# A minibinder against a Streptomyces amidohydrolase family protein

The target is an amidohydrolase family protein from Streptomyces.

Target sequence: PGAGGPPGVTVPGVPNFLCDFLLDTTRAAANMIRNRTLDRFPNLSVILPHGGGFLPHIATRLEAFAGSFDPPVDPAVVRDHLHRFYYDTAGPMSPAGTLLATVDPARILFGSDWPACPADVVTDVAVPALAADPALTPALRRAVNRENALRLMPRLVRA

Starting minibinder: GSLSIVATDVKDPEELLDFVRELLGNDDNFEISIFVPPDDDDDDDPYVVASDTSNEKILEKLLEALDKVAESGAVLVITLRRRR

Folding the sequences together gives this model.
């Protein structure tokens, strides 16, 4: 989203969905933290795509430099928002262990990329990679695949 | 990548509009998908996808979706995706 940062920067020959989308997600999340969005809208839940982009990876950096935001942000607000975002890992992602090191498992949603990841990529790559992920116990896999989403959006149950 | 927003119990549509306006900023490079999951009685798919839509059009479609949510008590899911 339009966080007021510089125009998107592409790398010629590298599709923008690989890097630039993750940076856009990261910028949007940082802007929501700056604006205390989840405090201002307590009935709103925000699902960050692609595992939150780079946000979980730079969580400590954001908290340490919260005073450098304009206006300065309380580090506790940074930490609280990071715990309150939901993280969608649809499509092929880094192993779930990197996300689990930073994020509450109850906040992780696994699913196909919406509105469309090609069905053969979902079937042949994403689902097998998720099923084989060594960081997911059977209980965590059930929570991530279904239970977390149902808790967030109970009326999405269709069968 | 897209950003998904799930809104329940929307009592102040102007605050949600201000939030979406804040996310969009001055950038018209977004497409929006607004999804109101059908309740059990309704076959209609009020899933709205807009491409090349200006920020003003995005806000208009959000207002239309809010009217449906107010009637049904459903969850509003808004997906914003930056075009590139």
């Amino acid at each position: 989203p339009g966080a007021g940062g510089p125009p998107g920067v592409t790398v010629p020959g590298v599709p923008n969905f690989l890097c630039d989308f993750l940076l856009d997600t990261t910028r949007a999340a940082a802007n929501m933290i700056r604006n205390r969005t989840l405090d201002r809208f307590p009935n709103l839940s925000v699902i960050l795509p692609h595992g939150g982009g780079f946000l979980p990876h730079i969580a400590t950096r954001l908290e340490a430099f919260a005073g450098s935001f304009d206006p300065p942000v309380d580090p506790a607000v940074v930490r609280d928002h990071l715990h309150r975002f939901y993280y969608d890992t649809a499509g092929p992602m880094s192993p779930a262990g990197t996300l689990l090191a930073t994020v509450d498992p109850a906040r992780i949603l696994f699913g196909s990329d919406w509105p469309a990841c090609p069905a053969d990529v979902v079937t042949d790559v994403a689902v097998p990679a998720l099923a084989a992920d060594p960081a997911l116990t059977p209980a965590l896999r059930r929570a991530v695949n279904r239970e977390n989403a149902l808790r967030l959006m109970p009326r999405l149950v269709r069968a | 990548g897209s950003l998904s927003i799930v809104a329940t119990d929307v009592k102040d549509p102007e605050e949600l509009l201000d939030f979406v306006r804040e996310l969009l900023g001055n950038d018209d490079n977004f497409e929006i998908s607004i999804f109101v999951p059908p309740d059990d009685d309704d076959d209609d798919d009020p899933y709205v996808v807009a491409s090349d839509t200006s920020n003003e059009k995005i806000l208009e479609k959000l207002l239309e979706a809010l009217d449906k949510v107010a009637e049904s008590g459903a969850v509003l899911v808004i997906t914003l995706r930056r075009r590139r």

Every structure and binding outcome here was computed, and none was measured.

## The paired strands and their surroundings

The first trial, Ser4Glu/Leu24Ala, was predicted to be neutral. Position 4, in the binder's first strand, hydrogen bonded backbone to backbone with the target's Ile47 and rested against it, and glutamate did both as serine had. Position 24, in the binder's first helix, had no lasting target contact either way. The starting design remained the baseline.

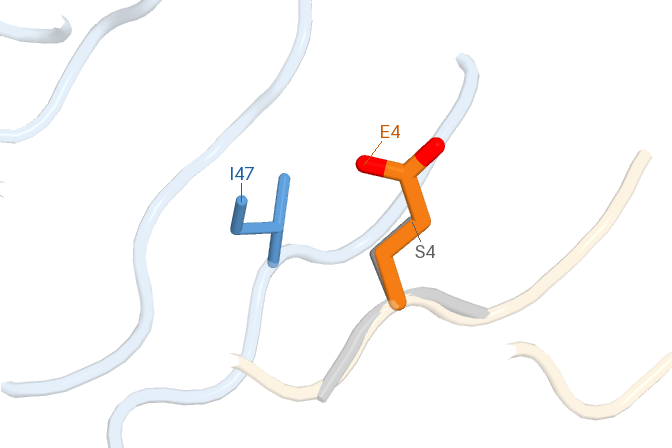
Ser4Glu beside the target's Ile47, with the old side chain in gray, the new one in orange and target residues in blue. In every panel, a dashed line is a polar contact in that particular model; the text goes by what most predictions agree on, which may be fewer bonds.

Arg81Leu, in the binder's fourth strand, was also predicted to be neutral and was not kept. Neither side chain steadily touched the target, which probably explains why removing a charge mattered so little.

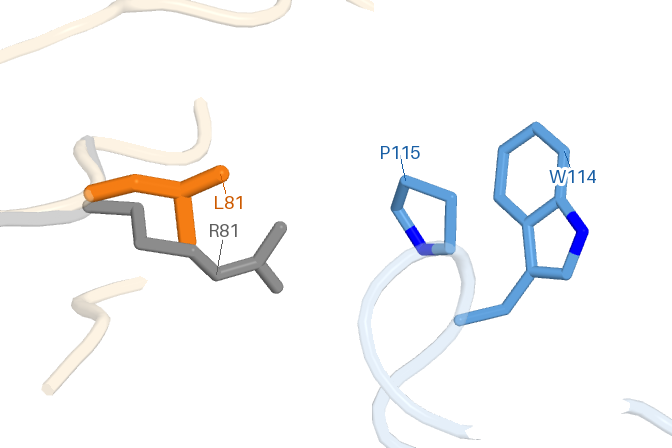
Arg81Leu with the target's Trp114 and Pro115.

Trial 3, Thr8Asn/Pro37Leu, was expected to give a stronger binder and became the baseline. In a binder loop, Thr8 had only grazed the target's Asn43, whereas asparagine hydrogen bonded to the backbone of the target's Leu152. In the second strand, Pro37 had brushed the target's Arg155 and Leu156, whereas leucine settled against its Met153. So a polar group found a partner and a hydrophobic group found another, and either or both could account for the gain.

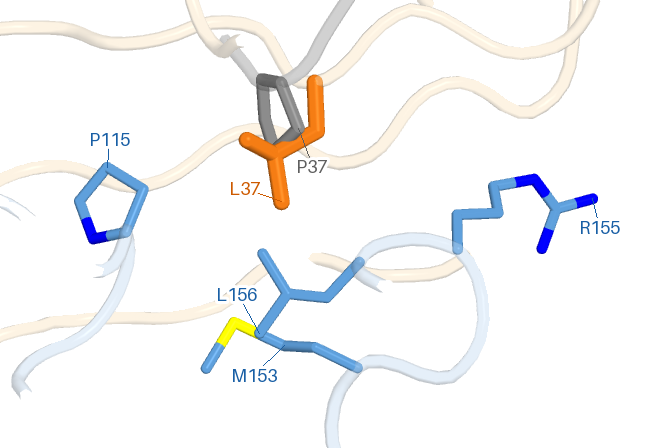
Pro37Leu among the target's Pro115, Met153, Arg155 and Leu156.

## The helix face and the first strand

Next came Leu3Phe/Asn8Asp/Phe19Tyr/Pro46Ile, which was predicted to be strongly deleterious. The complex could no longer be modelled reliably, so we have only the old contacts to go on. The binder's Leu3 had lain against the target's Val46, Leu48 and Pro49, Asn8 had bonded to the target's Leu152, and Phe19 had covered its Thr37, Phe41 and Leu44. The binder's Pro46 had no steady partner. Aspartate cannot donate a side-chain hydrogen bond as asparagine can, but that was only one possible cause.

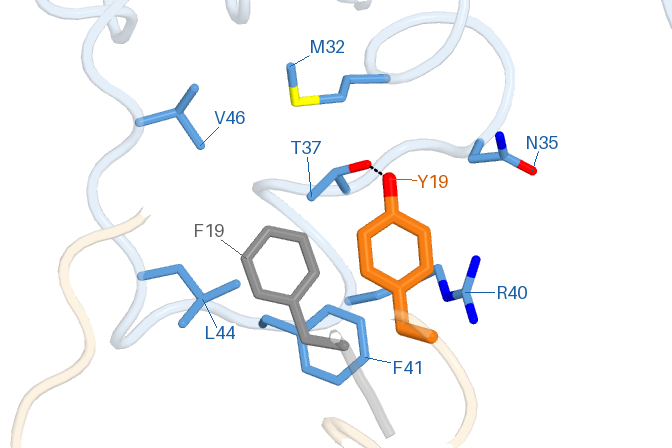
Phe19Tyr with target residues including Thr37, Phe41 and Leu44.

Trial 5 took Phe19Tyr alone, and it was predicted to be neutral. From the binder's helix, tyrosine kept contact with the target's Thr37 and Phe41 and added a hydrogen bond to Thr37, but gave up Leu44. The polar gain may have offset the hydrophobic loss. The baseline kept phenylalanine.

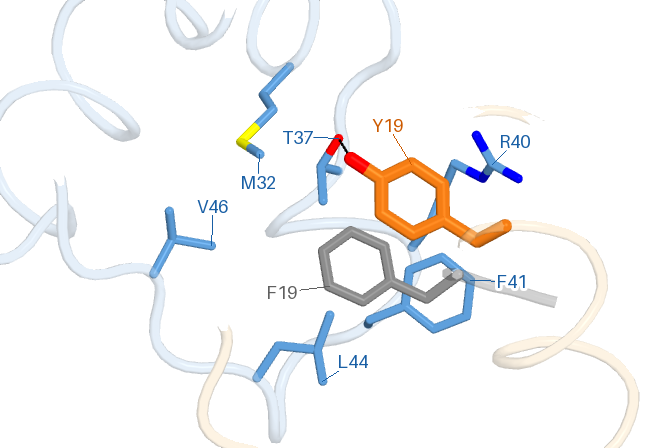
Phe19Tyr beside the target's Thr37, Phe41 and Leu44.

Ser2Ala, at the start of the first strand, was expected to leave binding unchanged and was set aside. Both small side chains merely skimmed the target's Ile47 and Pro49, so the hydroxyl apparently contributed little.

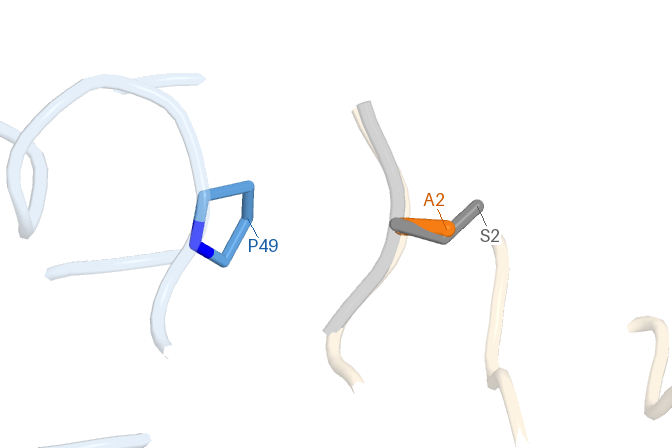
Ser2Ala near the target's Pro49.

With Leu3Phe alone, the design was expected to be a weaker binder, and leucine stayed. The ring lay against the target's Ala28 and Met32 in place of Val46, Leu48 and Pro49, and the binder's Gly1 lost its backbone hydrogen bond to the target's His50. This hydrophobic site seemed to have limited room, so the ring may have contributed to the result of trial 4.

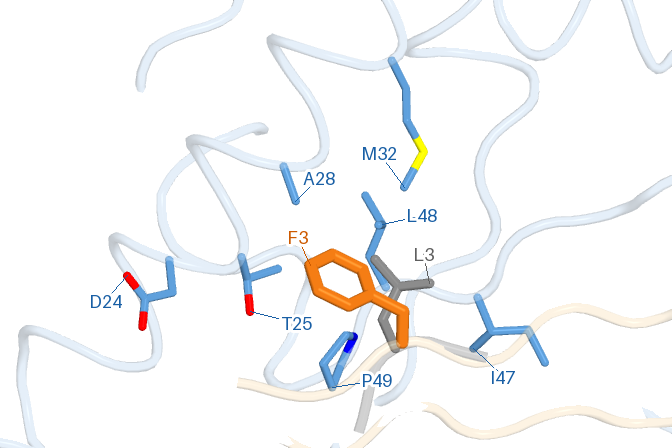
Leu3Phe among the target's Ala28, Met32, Leu48 and Pro49.

Val6Leu/Asn8Trp was predicted to be strongly deleterious, and gave no dependable complex. The binder's Val6 had paired with the backbone of the target's Ser45 while nestling against Ile47, Leu152 and Met153, and Asn8 had held the Leu152 backbone. Larger side chains may have crowded this corner, though we cannot separate the two.

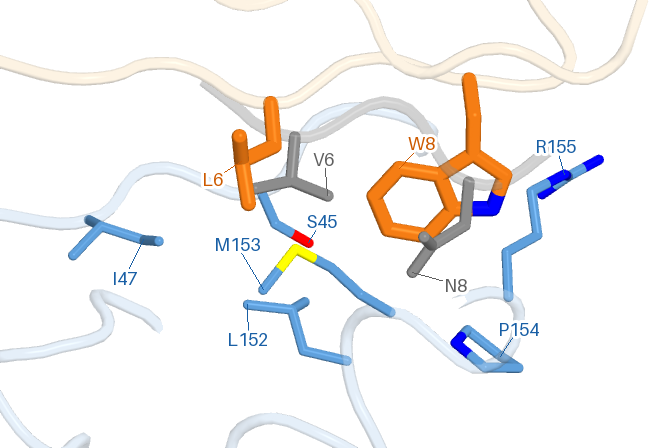
Val6Leu and Asn8Trp near the target's Ser45, Ile47, Leu152 and Met153.

For Ser4Gln/Ile5Val/Phe19Leu/Glu22Lys, the expectation was a much weaker binder, again without a trustworthy placement. The binder's Ser4 had paired with the target's Ile47, and Ile5 and Phe19 had shared the target's Leu44, so shrinking both plausibly thinned the hydrophobic cover. The binder's Glu22 had formed a salt bridge with the target's Arg40, which lysine would tend to repel. The baseline was still the design from trial 3.

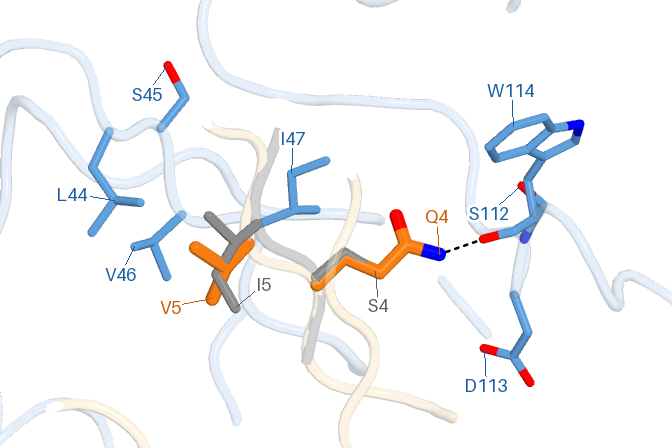
Ser4Gln and Ile5Val along the target's Leu44, Ser45, Val46 and Ile47.

## The two N-termini

Trial 10 returned to position 2 with Ser2Met, which was predicted to be beneficial and was carried forward. Where serine had hardly engaged the target, methionine lay against its Asp24 and Ala28 and made a backbone hydrogen bond to Thr25. Since alanine had made no difference, reach probably mattered. The binder's Leu23 and Arg82 also picked up Ala3 and Pro7 in the target's N-terminal tail, although the binder's contacts with His50 and Val46, from Gly1 and Leu3, were lost.

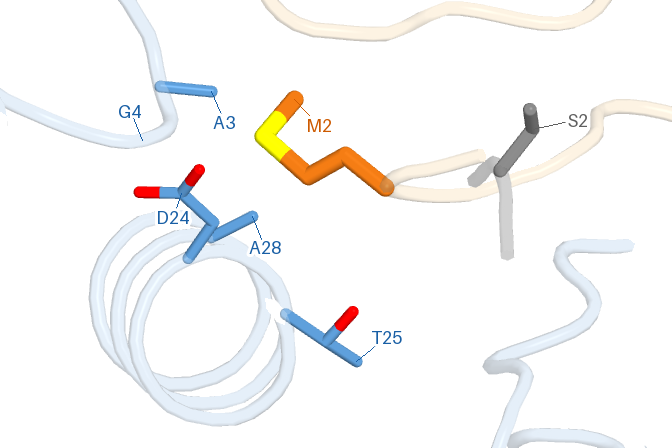
Ser2Met, with the old binder overlaid on the new pose, near the target's Asp24, Thr25 and Ala28.

Leu3Val/Phe30Tyr/Asp39Ala/Gly73Glu was expected to make a much stronger binder, and it became the baseline. Valine, like the leucine it replaced in that baseline, touched the target only lightly around Met32 and Leu48. In the binder's second strand, Phe30 had rested on the target's Gly4, whereas tyrosine rested on Gly2 and hydrogen bonded to the Gly4 backbone.

Now consider the two loop substitutions. Position 39 still only grazed the target's Arg155, and position 73 kept its backbone hydrogen bond to it. However, the binder's Leu37 and Pro38 now engaged that arginine too, and its Phe19 reached the target's Met32. No single substitution can take the credit.

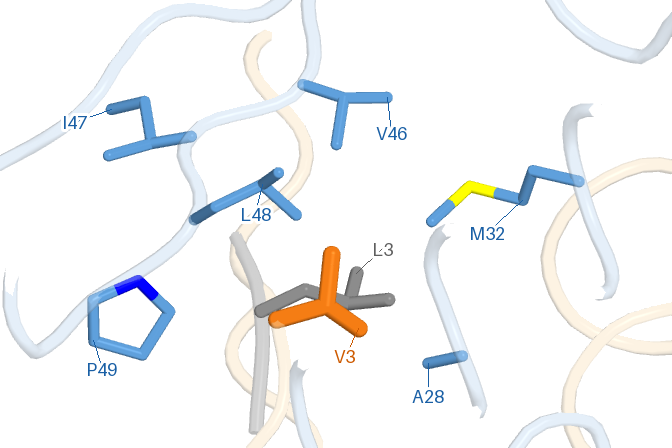
Leu3Val among the target's Met32, Val46, Ile47, Leu48 and Pro49.

Val3Phe was predicted to be strongly deleterious. The ring again pressed against the target's Ala28 and Met32, the binder shifted, and its Met2 lost hold of the target's Asp24, Thr25 and Ala28. Phenylalanine touched more than valine had, but apparently at its neighbour's expense. Valine stayed.

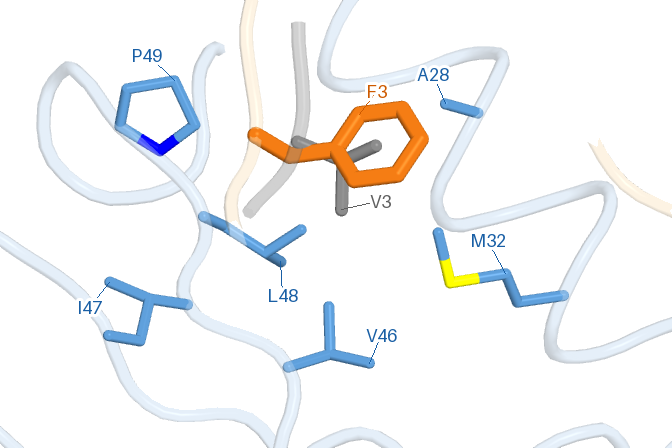
Val3Phe beside the target's Ala28, Met32 and Leu48.

Asn26Gln, in the loop after the binder's helix, was expected to yield a far weaker binder. Asparagine had just brushed the target's Pro1, and glutamine made no steady contact, which hardly explains so large an effect. But look at the neighbours: the binder's Asp27 lost the target's Pro1 and Gly2, and Tyr30 lost Gly2. The longer side chain may have disturbed the loop holding the target's tail, and it was not kept.

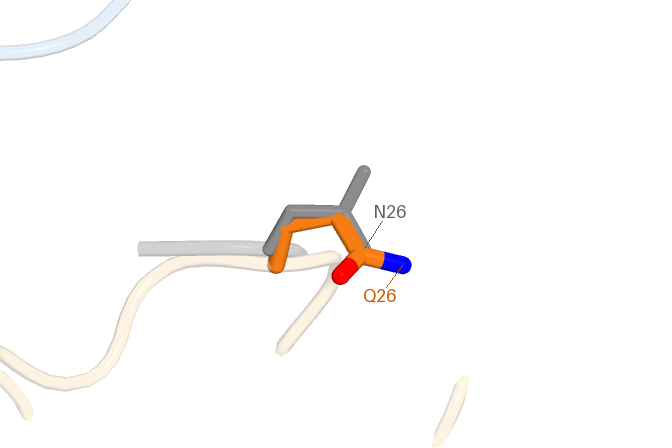
Asn26Gln, with no target residue close enough to be drawn.

## The helix and strand around the target's Leu44

Trial 14, Glu15Leu/Glu22Val/Leu23Ile/Arg82Met, was predicted to be strongly deleterious. On the binder's helix, position 15 kept the target's Phe41 but lost Leu44, position 22 lost the salt bridge to Arg40, and position 23 let go of Ala3 and Met32. In the fourth strand, methionine still touched the target's Asp24, but lacked arginine's salt bridge to it and hydrogen bonds to the Gly4 and Gly5 backbone. The binder shifted and its Met2 came loose. Hydrophobic side chains evidently did not make up for these losses.

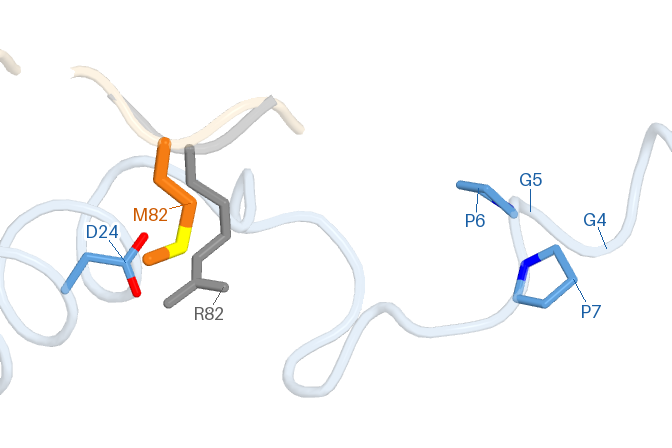
Arg82Met near the target's Gly4, Gly5, Pro7 and Asp24.

Val3Phe/Ser4Lys was likewise expected to be a much weaker binder. Phenylalanine spread across the target's Thr25, Ala28, Met32, Leu48 and Pro49, while lysine kept the backbone pairing with Ile47 and reached Trp114 and Pro115. Yet the binder shifted and Met2 lost its contacts, as with Val3Phe alone, so the ring was the likelier cause.

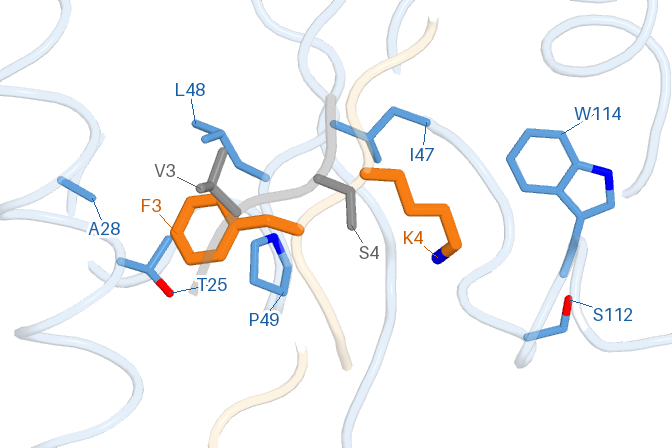
Val3Phe and Ser4Lys with the target's Ala28, Ile47, Leu48 and Trp114.

The prediction for Val3Phe/Val10Glu was deleterious, though less so than for Val3Phe alone. The ring met the target's Ala28, Met32 and Val46, while the binder's Phe19 lost Val46 and its Leu23 lost Ala3. Loop position 10 had no steady target contact before or after, but the binder's Lys11 and Glu15 gained hydrogen bonds to the target's Asn43, perhaps softening the loss.

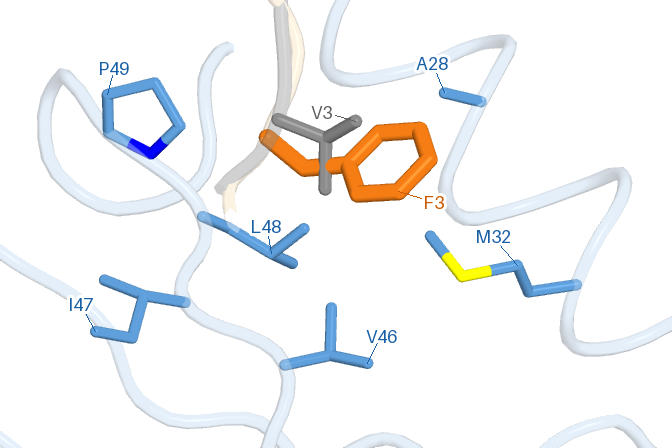
Val3Phe among the target's Ala28, Met32 and Val46.

Ser4Lys/Ile5Leu was expected to give a weaker binder. Lysine kept the backbone pairing and leaned on the target's Ile47, and leucine added the target's Val46 to the existing Leu44 contact. Elsewhere, though, the binder's Asn8 lost its bond to Leu152, Asp18 lost Phe41, and Phe19 lost Val46. Isoleucine's branched shape favors strands, and may have seated this one better.

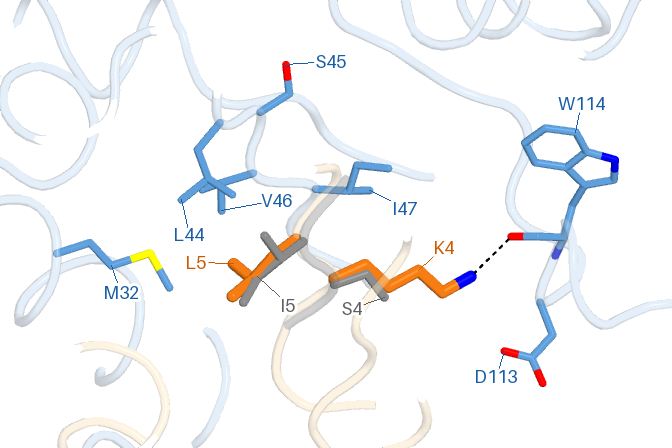
Ser4Lys and Ile5Leu along the target's Leu44, Val46 and Ile47.

Glu15Arg/Glu22Phe/Phe35Tyr/Glu73Asn was predicted to be strongly deleterious. At binder position 15, contact with the target's Phe41 and Leu44 gave way to a hydrogen bond with the Arg40 backbone. Position 22 traded its Arg40 salt bridge for contact with the target's Asn35. Position 35 lost its light touch on the target's Pro115 and Ala116, and position 73 lost its backbone bond to Arg155. Removing negative charges near the target's arginines plausibly hurt, though no substitution was isolated.

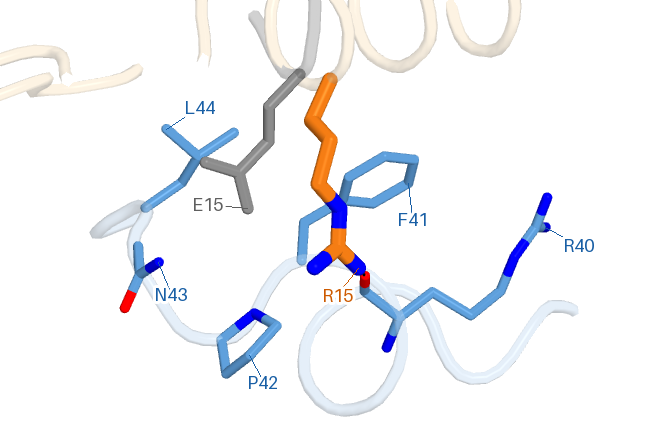
Glu15Arg near the target's Arg40, Phe41 and Leu44.

## The whole interface

The best design was the one from trial 11, carrying Ser2Met/Leu3Val/Thr8Asn/Phe30Tyr/Pro37Leu/Asp39Ala/Gly73Glu. Its interface was modelled with confidence, and it was expected to be a much stronger binder than the starting design.

Final sequence: GMVSIVANDVKDPEELLDFVRELLGNDDNYEISIFVLPADDDDDDPYVVASDTSNEKILEKLLEALDKVAESEAVLVITLRRRR

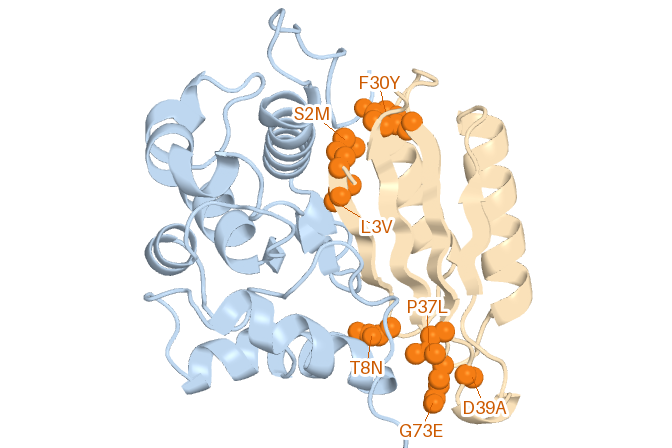
The final complex, with the target in pale blue, the binder in pale orange and side chains that differ from the start as orange spheres.

So what does this target want? The predictions favor a strand whose positions 4 and 6 pair with the target's Ile47 and Ser45, with branched hydrophobic side chains at 5 and 6. They favor a long methionine at binder position 2, valine or leucine at 3, and an aromatic ring at 19 over the target's Thr37 and Phe41.

Around that core, the favored design placed a hydrogen bond donor, Asn8, at the target's Leu152, and Leu37 and Glu73 by its Arg155. It matched charges, with the binder's Glu22, Asp40 and Arg82 meeting the target's Arg40, Arg155 and Asp24, respectively. It also held the target's tail through Leu23, Asp27 and Tyr30. Much of this evidence came from grouped substitutions, so the individual contributions remain uncertain.

The predictions most clearly disfavor phenylalanine at binder position 3 and glutamine at 26. More tentatively, they argue against enlarging positions 6 and 8 together or giving up the salt bridges. Added contact at one position was repeatedly predicted to be a poor trade when other parts of the binder lost their grip.